Nanobody variants against an archaeal GIY-YIG protein

The target is a GIY-YIG domain-containing protein from unclassified Candidatus Bathyarchaeota, possibly one domain of it: MVYFQFTIIMRWDVSDHSDNRVVNYTGWRYFSKVRTFQEQPGVYVFANTKLCVRYIGKARYGRMTFEILSAIDRGRDLGALLVKVLYTATDEGAVSLESALIEKYRPPNNNI

The starting nanobody, numbered sequentially along its chain, is: QVQLQESGGGLVAAGGSLRLSCAASGNIDNILVTGWYRQAPGKERELVASIAVDGDTDYADSVKGRFTISRDNAKNTVYLAMASLKPEDTAVYYCAARDVEKDYGGGYGPGDMDYWGQGTQVTVSS

The two are predicted to dock like this:
Amino acid sequence: MVYFQFTIIMRWDVSDHSDNRVVNYTGWRYFSKVRTFQEQPGVYVFANTKLCVRYIGKARYGRMTFEILSAIDRGRDLGALLVKVLYTATDEGAVSLESALIEKYRPPNNNI
Amino acid sequence: QVQLQESGGGLVAAGGSLRLSCAASGNIDNILVTGWYRQAPGKERELVASIAVDGDTDYADSVKGRFTISRDNAKNTVYLAMASLKPEDTAVYYCAARDVEKDYGGGYGPGDMDYWGQGTQVTVSS
């Protein structure tokens, strides 16, 4: 018997703004506005226009803009038009938050 | 803020056609999706059709194949072309838009829209 597997693309869950590692967050912005984010530790999230999560990454060492642009250059924005940021107090917070959100959403572009 | 102005409603015989227009003005650069909603007497407001900034569209099952949503970016106007109209399509039609930054959440239900027009009446006679 052959099993068919479907990829489920989860819509952004606003309750994740309440994670205790999150010290502030943004709304969604178009990729043309990536230079408007603060250069602080955090997790960035790529989504399509239905707010389904396409990619999750982190920024450390004050490199939010660089990390987002690098991810775009590597094609992680496939099927996405929007980005938001969840800021953390520390680089360690960004690492652990990214891991938790990748596990929750299983974004398709994290596996490409 | 964003202002939305509907036009094009009216009375039409069953089987006929109308085209609704929704002109947007104000701070429109952050509009993510524009949609048409309708409310018949005694009923809840429901999504009819939506169009996102990337051209992605969605339709209620009851209008698929009869209604077409489109956008003219030069005029900042969204259209709803309605064909094969039925008496059941009689309603007040509202244009609504969602700001990319305001609600932070997902969905295209009436509660997920940030700006509303005043509505235009469509009446389909049998």
């Amino acid at each position: 018997m052959v099993y068919f597997q479907f990829t489920i693309i989860m819509r952004w869950d606003v309750s994740d703004h309440s994670d205790n590692r999150v010290v502030n967050y943004t709304g969604w912005r178009y990729f043309s506005k990536v230079r408007t984010f603060q250069e602080q530790p955090g997790v960035y999230v790529f989504a399509n226009t239905k707010l389904c999560v396409r990619y999750i990454g982190k920024a450390r060492y004050g490199r939010m803009t660089f990390e987002i642009l690098s991810a775009i250059d590597r094609g992680r924005d496939l099927g996405a038009l929007l980005v938001k940021v969840l800021y953390t107090a520390t680089d360690e917070g960004a690492v652990s938050l990214e891991s938790a959100l990748i596990e929750k959403y299983r974004p398709p572009n994290n596996n490409i | 803020q964003v202002q939305l102005q509907e036009s094009g409603g009216g009375l039409v015989a069953a089987g006929g056609s109308l085209r609704l227009s929704c002109a947007a003005s104000g701070n429109i650069d952050n509009i993510l999706v524009t949609g048409w909603y309708r409310q018949a007497p005694g009923k809840e407001r429901e999504l009819v059709a939506s169009i996102a900034v990337d051209g992605d569209t969605d339709y209620a099952d009851s209008v698929k194949g009869r209604f077409t949503i489109s956008r003219d970016n030069a005029k900042n106007t969204v259209y709803l072309a309605m064909a094969s109209l039925k008496p059941e399509d009689t309603a007040v039609y509202y244009c609504a838009a969602r700001d990319v930054e305001k609600d932070y959440g997902g969905g295209y239900g009436p509660g997920d829209m940030d700006y509303w027009g005043q509505g235009t009446q469509v009446t389909v006679s049998s």

All structures and binding effects here are model predictions, and experiments might show something different.

Is Val100Pro + Gly105Ser a neutral change for predicted binding? In the binder's CDR3, Val100 rests against the target's Trp28, Tyr30 and Leu82, while Gly105 grazes its Val14 and Leu51.

No, it is predicted to be beneficial, and the variant becomes the parent sequence on which further replacements are made. Pro100 lies against target Trp28 and forms a backbone-to-backbone hydrogen bond with it, while Ser105 only skims the surface. Proline may hold the loop in a shape suited to that pairing, though either replacement could be responsible.

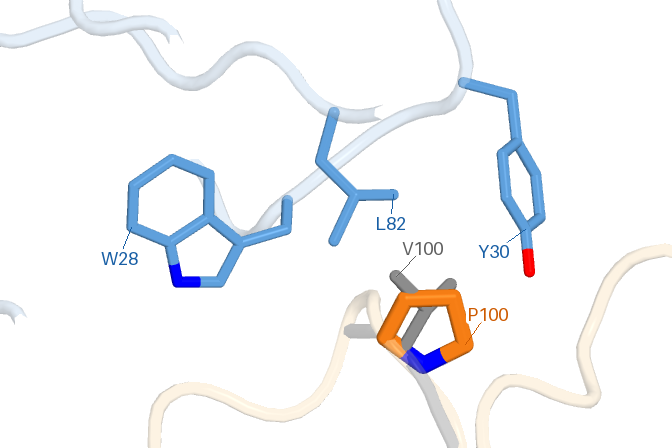
Val100Pro beside target Trp28, Tyr30 and Leu82, with the old side chain gray, the new one orange and target residues blue. In every panel, a dashed line is a polar contact in that particular model; a bond that most other predictions lack is treated as absent in the text.

How does Asp56Arg + Gly107Asp compare with the parent sequence in predicted affinity? The binder's CDR2 Asp56 makes a salt bridge to target Lys50, and CDR3 Gly107 has no stable contact.

It falls far short, with no reliable binding position found. Putting a positive charge opposite the lysine is a plausible cause, though losing the flexible glycine may also matter.

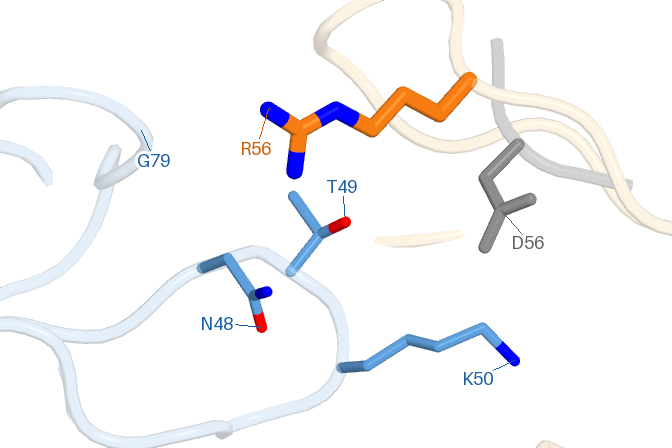
Asp56Arg near target Thr49 and Lys50.

Would Arg98Val, at a CDR3 position with no lasting target contact, tighten or loosen the modelled grip?

Tighten it, by prediction, so Val98 joins the parent sequence. Valine makes no lasting contact either, and the binder even loses salt bridges from Asp58 to target Lys50 and from Asp103 to target Lys84. The contacts do not explain the gain, which may come from how the loop is supported.

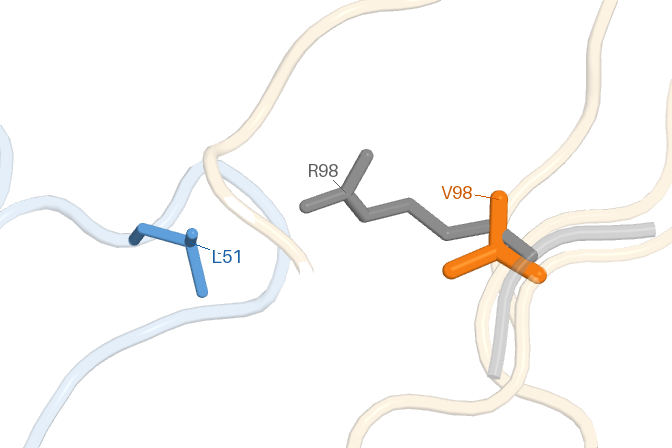
Arg98Val with target Leu51.

True or false: Leu32Ile + Asp58Ser weakens predicted binding. The binder's CDR1 Leu32 nestles against target Tyr30, Thr49 and Leu82, while CDR2 Asp58 now has no stable partner.

True, it is predicted to be much weaker. Ile32 touches the same residues and Ser58 stays unengaged, but nearby contacts rearrange, with binder Asp54 no longer packed against target Thr49. Isoleucine branches closer to the backbone and may fit less well, although the contacts give no clear explanation.

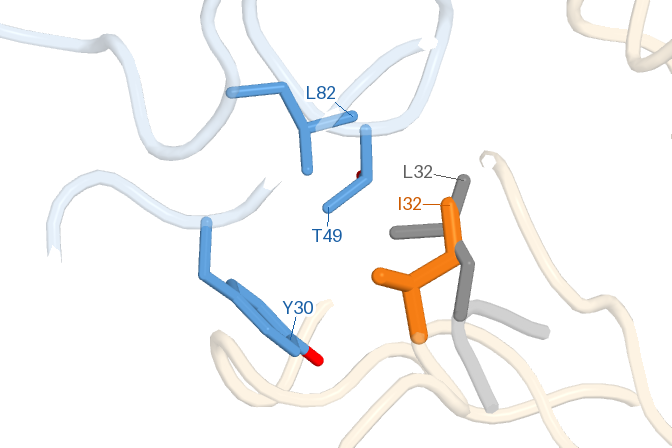
Leu32Ile among target Tyr30, Thr49 and Leu82.

Is Val53Ile + Glu101Asn neutral in the model? The binder's CDR2 Val53 leans on target Tyr30. Its CDR3 Glu101 pairs backbones with target Trp28, lies against Arg29 and forms a salt bridge with Lys33.

No, it is predicted to be highly detrimental, and the complex cannot be placed with confidence. Asparagine gives up a negative charge that suits this basic patch, and isoleucine may crowd the tyrosine.

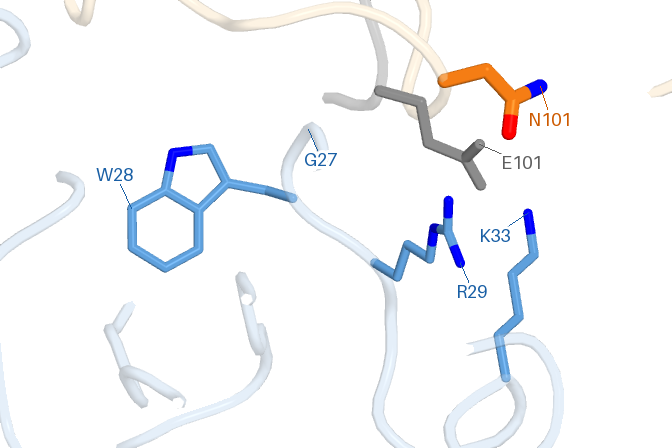
Glu101Asn, overlaid on the parent's pose, near target Trp28, Arg29 and Lys33.

How does the expected affinity of Leu32Phe + Pro100Leu compare with the parent's? Binder Leu32 sits among target Tyr30, Thr49 and Leu82, and Pro100 is held against target Trp28.

It is predicted to be far lower, and no dependable pose emerges. Both new side chains are hydrophobic, so size or backbone shape is the likelier problem: phenylalanine needs more room, and leucine lacks proline's rigidity.

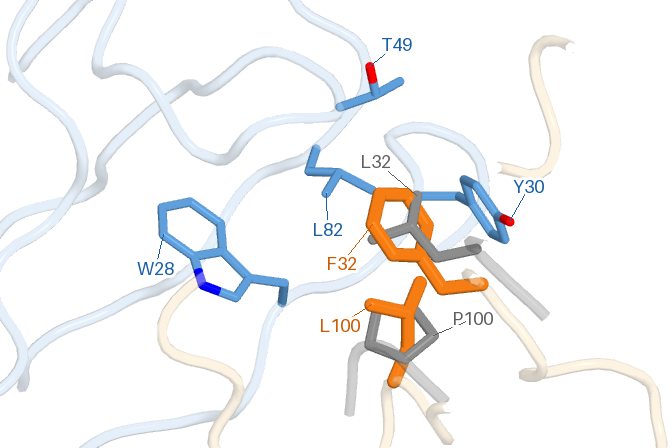
Leu32Phe and Pro100Leu with target Trp28, Tyr30, Thr49 and Leu82.

Would Ile31Tyr + Leu32Ile tighten or loosen the predicted hold? In CDR1, the backbone of Ile31 hydrogen-bonds to target Tyr30, which neighboring Leu32 also touches.

Loosen it greatly, according to the model, which settles on no trustworthy arrangement. Tyrosine has the same backbone groups to offer, but its bulk could move them out of register. Leu32Ile is again present and may share the blame.

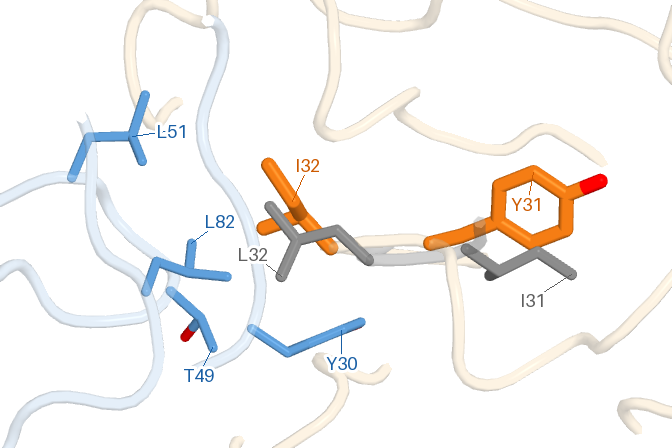
Ile31Tyr and Leu32Ile near target Tyr30, Thr49 and Leu82.

True or false: Ile31Tyr + Ser105Phe makes a weaker binder in the model. Binder Ile31 supplies the backbone bond to target Tyr30, and CDR3 Ser105 brushes target Val14 and Leu51.

True, predicted binding drops sharply and the pose is unresolved. Both variants carrying Tyr31 fare badly, which casts suspicion on it, but a large ring at 105 could also obstruct the loop.

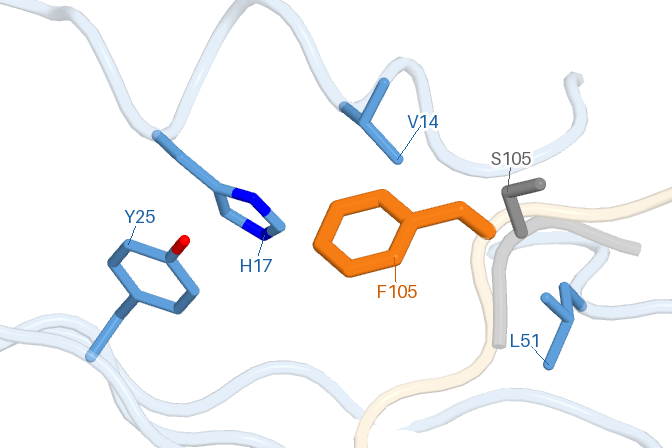
Ser105Phe, overlaid on the parent's pose, near target Val14, His17, Tyr25 and Leu51.

Is Leu32Phe + Val53Ile neutral as far as computed binding goes? Both binder residues meet target Tyr30, and Leu32 also reaches its Thr49 and Leu82.

No, the predicted loss is large. Phe32 only grazes target Tyr30, while Ile53 spreads across Tyr30, Thr49 and Leu81. Binder Ile31 loses its backbone bond, and Ala52 and Asp54 lose packing. The larger side chains seem to displace their neighbors from a closely fitted patch.

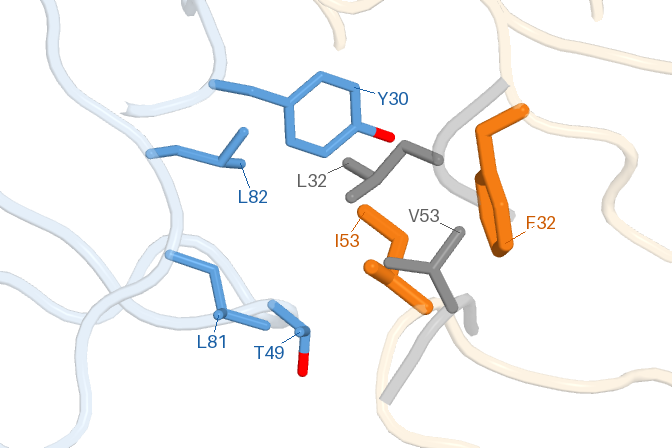
Leu32Phe and Val53Ile with target Tyr30, Thr49, Leu81 and Leu82.

How does Asp58Glu + Gly106Met measure up to the parent in modelled affinity? Binder Asp58 is unengaged, and CDR3 Gly106 lightly touches target Arg11 and Leu51.

It falls short in the prediction. The longer Glu58 reaches target Lys50 for a salt bridge, and Met106 settles against target Leu51. However, binder Leu32 loses contact with target Tyr30, and binder Asp54 with target Leu81, so the additions may come at the expense of the existing fit.

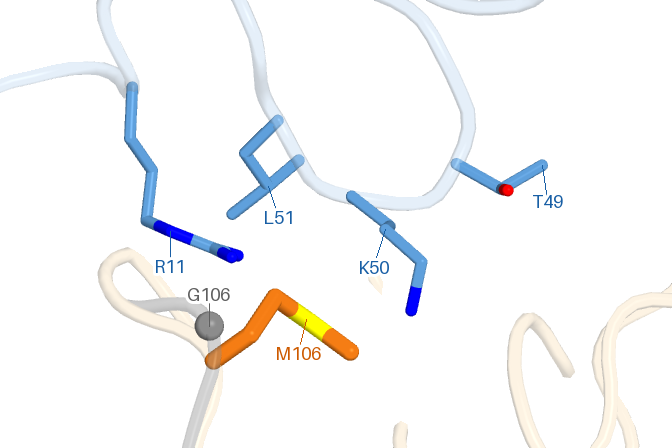
Gly106Met near target Arg11, Lys50 and Leu51.

Would Asp29Arg + Asp58Met tighten or loosen the computed grip? The binder's CDR1 Asp29 skims target Tyr30 and Lys33, while Asp58 has no regular partner.

Loosen it considerably, the model says. Neither new residue holds the target, the binder shifts, and its Ala52, Val53 and Asp54 all lose packing. Removing acidic groups and adding arginine may be unfavorable near the target's lysines, even without direct contact.

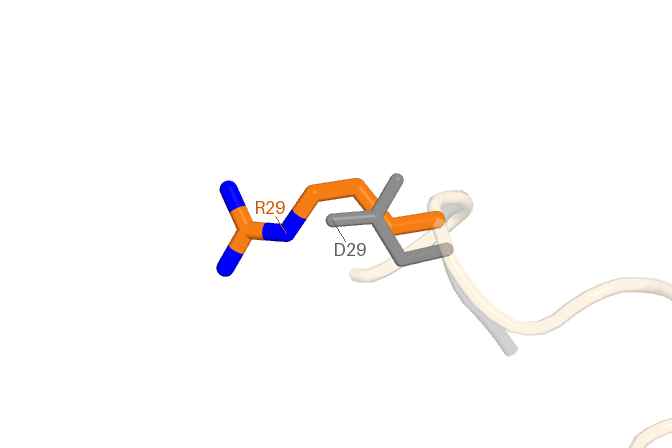
Asp29Arg, with the parent laid onto the variant's pose and no target residue close enough to draw.

True or false: Asp29Leu + Leu32Ile lowers predicted affinity. Binder Asp29 is at the fringe of target Tyr30 and Lys33, and Leu32 fills the space by Tyr30, Thr49 and Leu82.

True, it is predicted to fall steeply, with no convincing pose. Every variant containing Ile32 has done poorly, always alongside another replacement. Here the loss of negative charge near target Lys33 could contribute too.

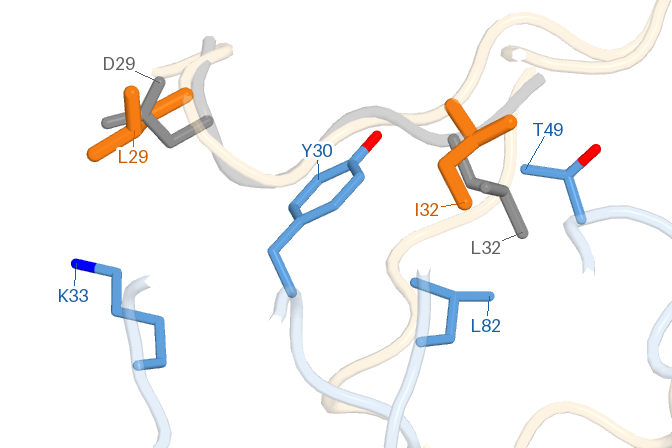
Asp29Leu and Leu32Ile near target Tyr30, Lys33, Thr49 and Leu82.

Is Pro100Asp + Tyr104Val a neutral change in the prediction? In CDR3, Pro100 pairs its backbone with target Trp28, and Tyr104 lies on target Leu51.

No, it is predicted to be very detrimental. Val104 still touches target Leu51, and Asp100 gains a salt bridge to target Lys33 and a hydrogen bond to the Tyr30 backbone. Yet position 100 lets go of Trp28, and binder Leu32 and Glu101 lose packing. The new polar contacts apparently cannot make up for the altered fit.

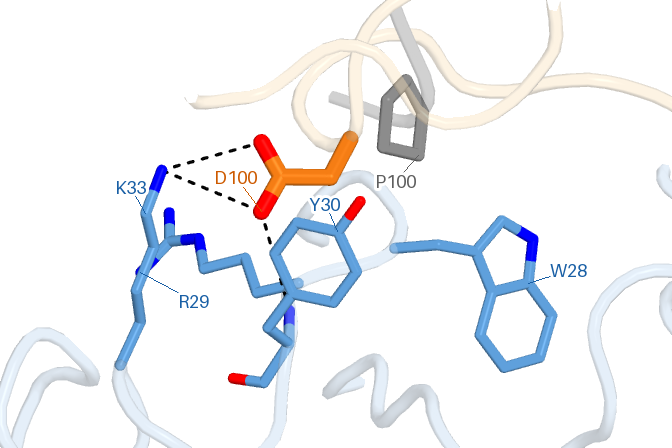
Pro100Asp with target Trp28, Arg29, Tyr30 and Lys33.

How does Glu101Ile + Asp103Met compare with the parent for expected affinity? In CDR3, Glu101 engages target Trp28, Arg29 and Lys33, while Asp103 just reaches target Tyr25.

It is predicted to fall well below the parent, and its placement is uncertain. Hydrophobic side chains replace acids beside a positively charged surface, probably forfeiting electrostatic attraction.

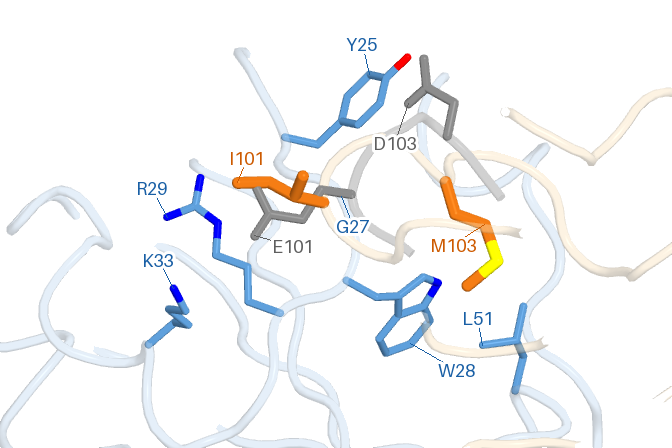
Glu101Ile and Asp103Met near target Tyr25, Trp28, Arg29 and Lys33.

Would Asp54Gly + Pro100Val tighten or loosen the modelled hold? The binder's CDR2 Asp54 hydrogen-bonds to target Thr49 and sits against it and Leu81, while Pro100 adjoins target Trp28.

Loosen it markedly, by prediction, leaving no reliable pose. Glycine removes the side chain at 54, and valine restores the starting residue at 100. Both add backbone freedom, which may leave the loops less ready to bind.

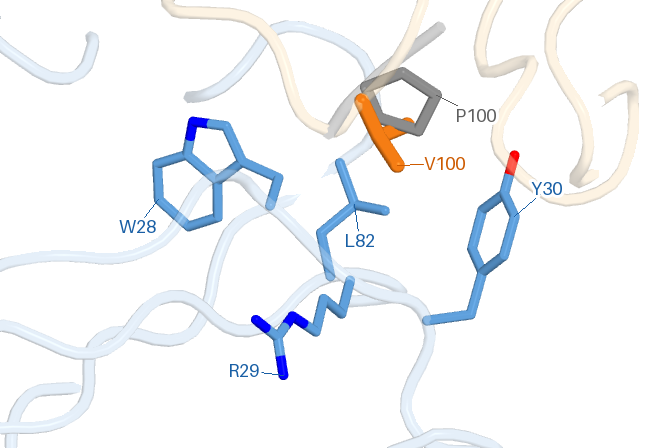
Pro100Val beside target Trp28, Tyr30 and Leu82.

True or false: Asp114Asn, at a CDR3 position without stable target contact, weakens predicted binding.

False; predicted binding hardly moves, and the parent sequence is kept. Asn114 also stays clear of the target, so its charge seems unimportant. The binder loses the Asp54 hydrogen bond to target Thr49 and the Asp56 salt bridge to target Lys50 while gaining contacts elsewhere, which suggests neither is indispensable.

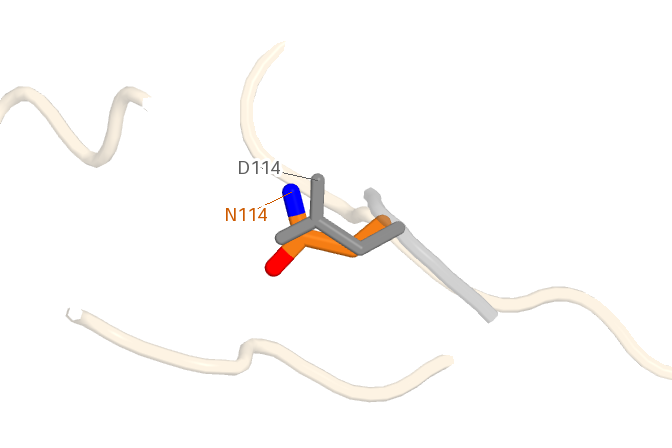
Asp114Asn, with no target residue close enough to draw.

Is Tyr104Pro + Gly111Glu neutral for computed binding? In CDR3, Tyr104 rests on target Leu51, and Gly111 has no lasting contact.

No, it is predicted to help, and both replacements enter the parent sequence. Pro104 keeps the contact with target Leu51, and Glu111 stays unengaged. Binder Asp103 regains its salt bridge to target Lys84, though Tyr108 loses a hydrogen bond to target Lys50. Proline may steady the loop and glutamate may complement the target's basic surface, but their effects cannot be separated.

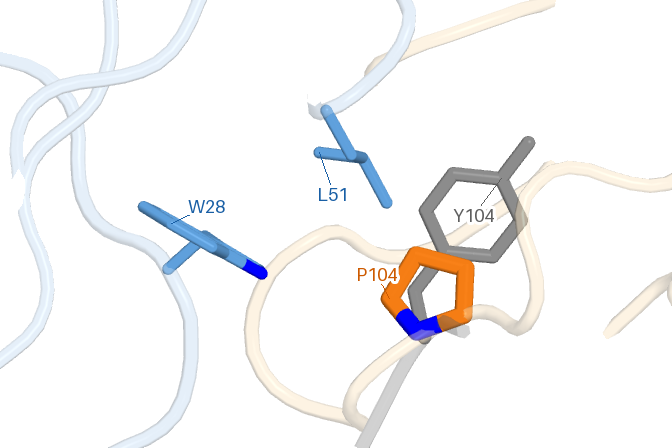
Tyr104Pro with target Trp28 and Leu51.

How does Asp29Gln + Gly106Tyr compare with this parent in predicted affinity? Binder Asp29 grazes target Tyr30, and the Gly106 backbone now hydrogen-bonds to target Arg11.

It is predicted to trail far behind, with no well-defined pose. Tyrosine may not fit where glycine brings the backbone so close, and position 29 once more loses its charge.

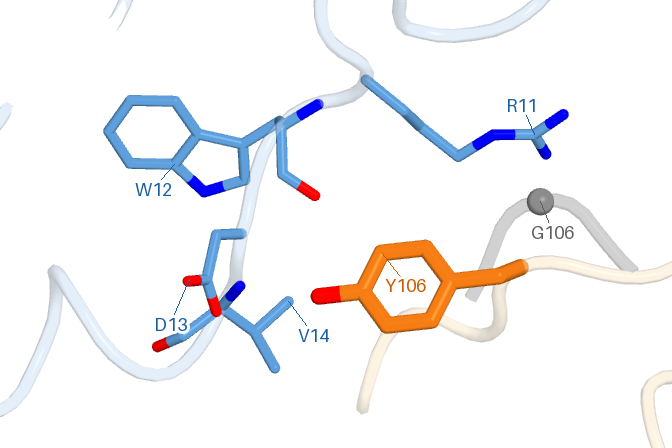
Gly106Tyr, overlaid on the parent's pose, near target Arg11, Trp12 and Val14.

Would Asp103Ser tighten or loosen the predicted grip? The binder's CDR3 Asp103 forms a salt bridge with target Lys84.

Loosen it substantially, in the model. Ser103 makes only glancing contacts with target Lys84 and nearby residues such as His17 and Tyr25. As this is the only replacement, the loss traces to position 103, most likely because neutral serine cannot pair with the lysine's charge.

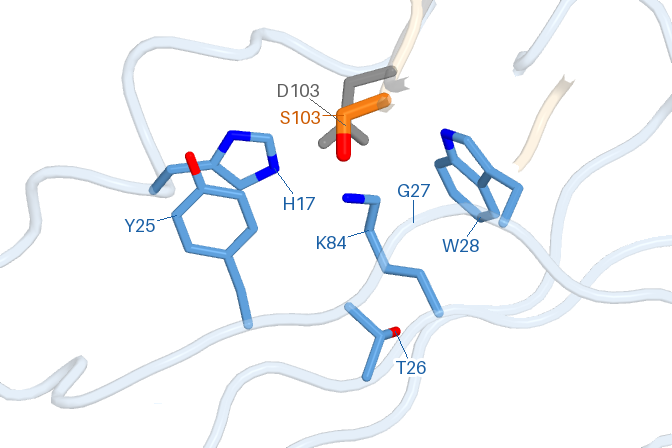
Asp103Ser among target His17, Tyr25, Trp28 and Lys84.

The best design overall carries Arg98Val + Val100Pro + Tyr104Pro + Gly105Ser + Gly111Glu, all in CDR3. It has a confidently modelled interface and is predicted to bind far better than the starting nanobody.

Its sequence is: QVQLQESGGGLVAAGGSLRLSCAASGNIDNILVTGWYRQAPGKERELVASIAVDGDTDYADSVKGRFTISRDNAKNTVYLAMASLKPEDTAVYYCAAVDPEKDPSGGYGPEDMDYWGQGTQVTVSS

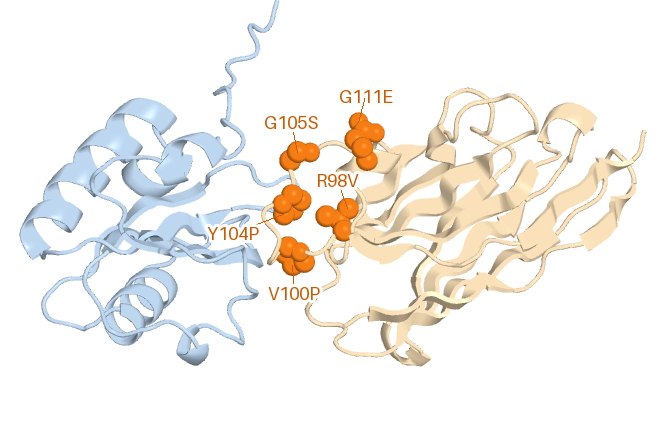
The final complex, with the target pale blue, the binder pale orange and side chains that differ from the start as orange spheres.

What does this target want from a binder? Around its Tyr30, Thr49, Leu81 and Leu82, the predictions favor the modest hydrophobic side chains of binder Leu32, Ala52 and Val53, supported by Asp54 and the Ile31 backbone. In CDR3 they favor Pro100 against target Trp28, Pro104 against target Leu51, and a glycine at 106 whose backbone can reach target Arg11. The basic residues are best met by acids: binder Asp103 for Lys84, Glu101 for Arg29 and Asp56 for Lys50. Away from direct contact, valine is preferred to arginine at 98.

The predictions argue against enlarging binder residues 31, 32, 53 or 106, putting isoleucine at 32, giving up Pro100, or removing negative charge at 29, 101 or 103. Most of these warnings rest on paired replacements, and only Asp103 is isolated. Added contacts alone are a poor guide, since variants that gain them while disturbing the existing fit are predicted to bind less well.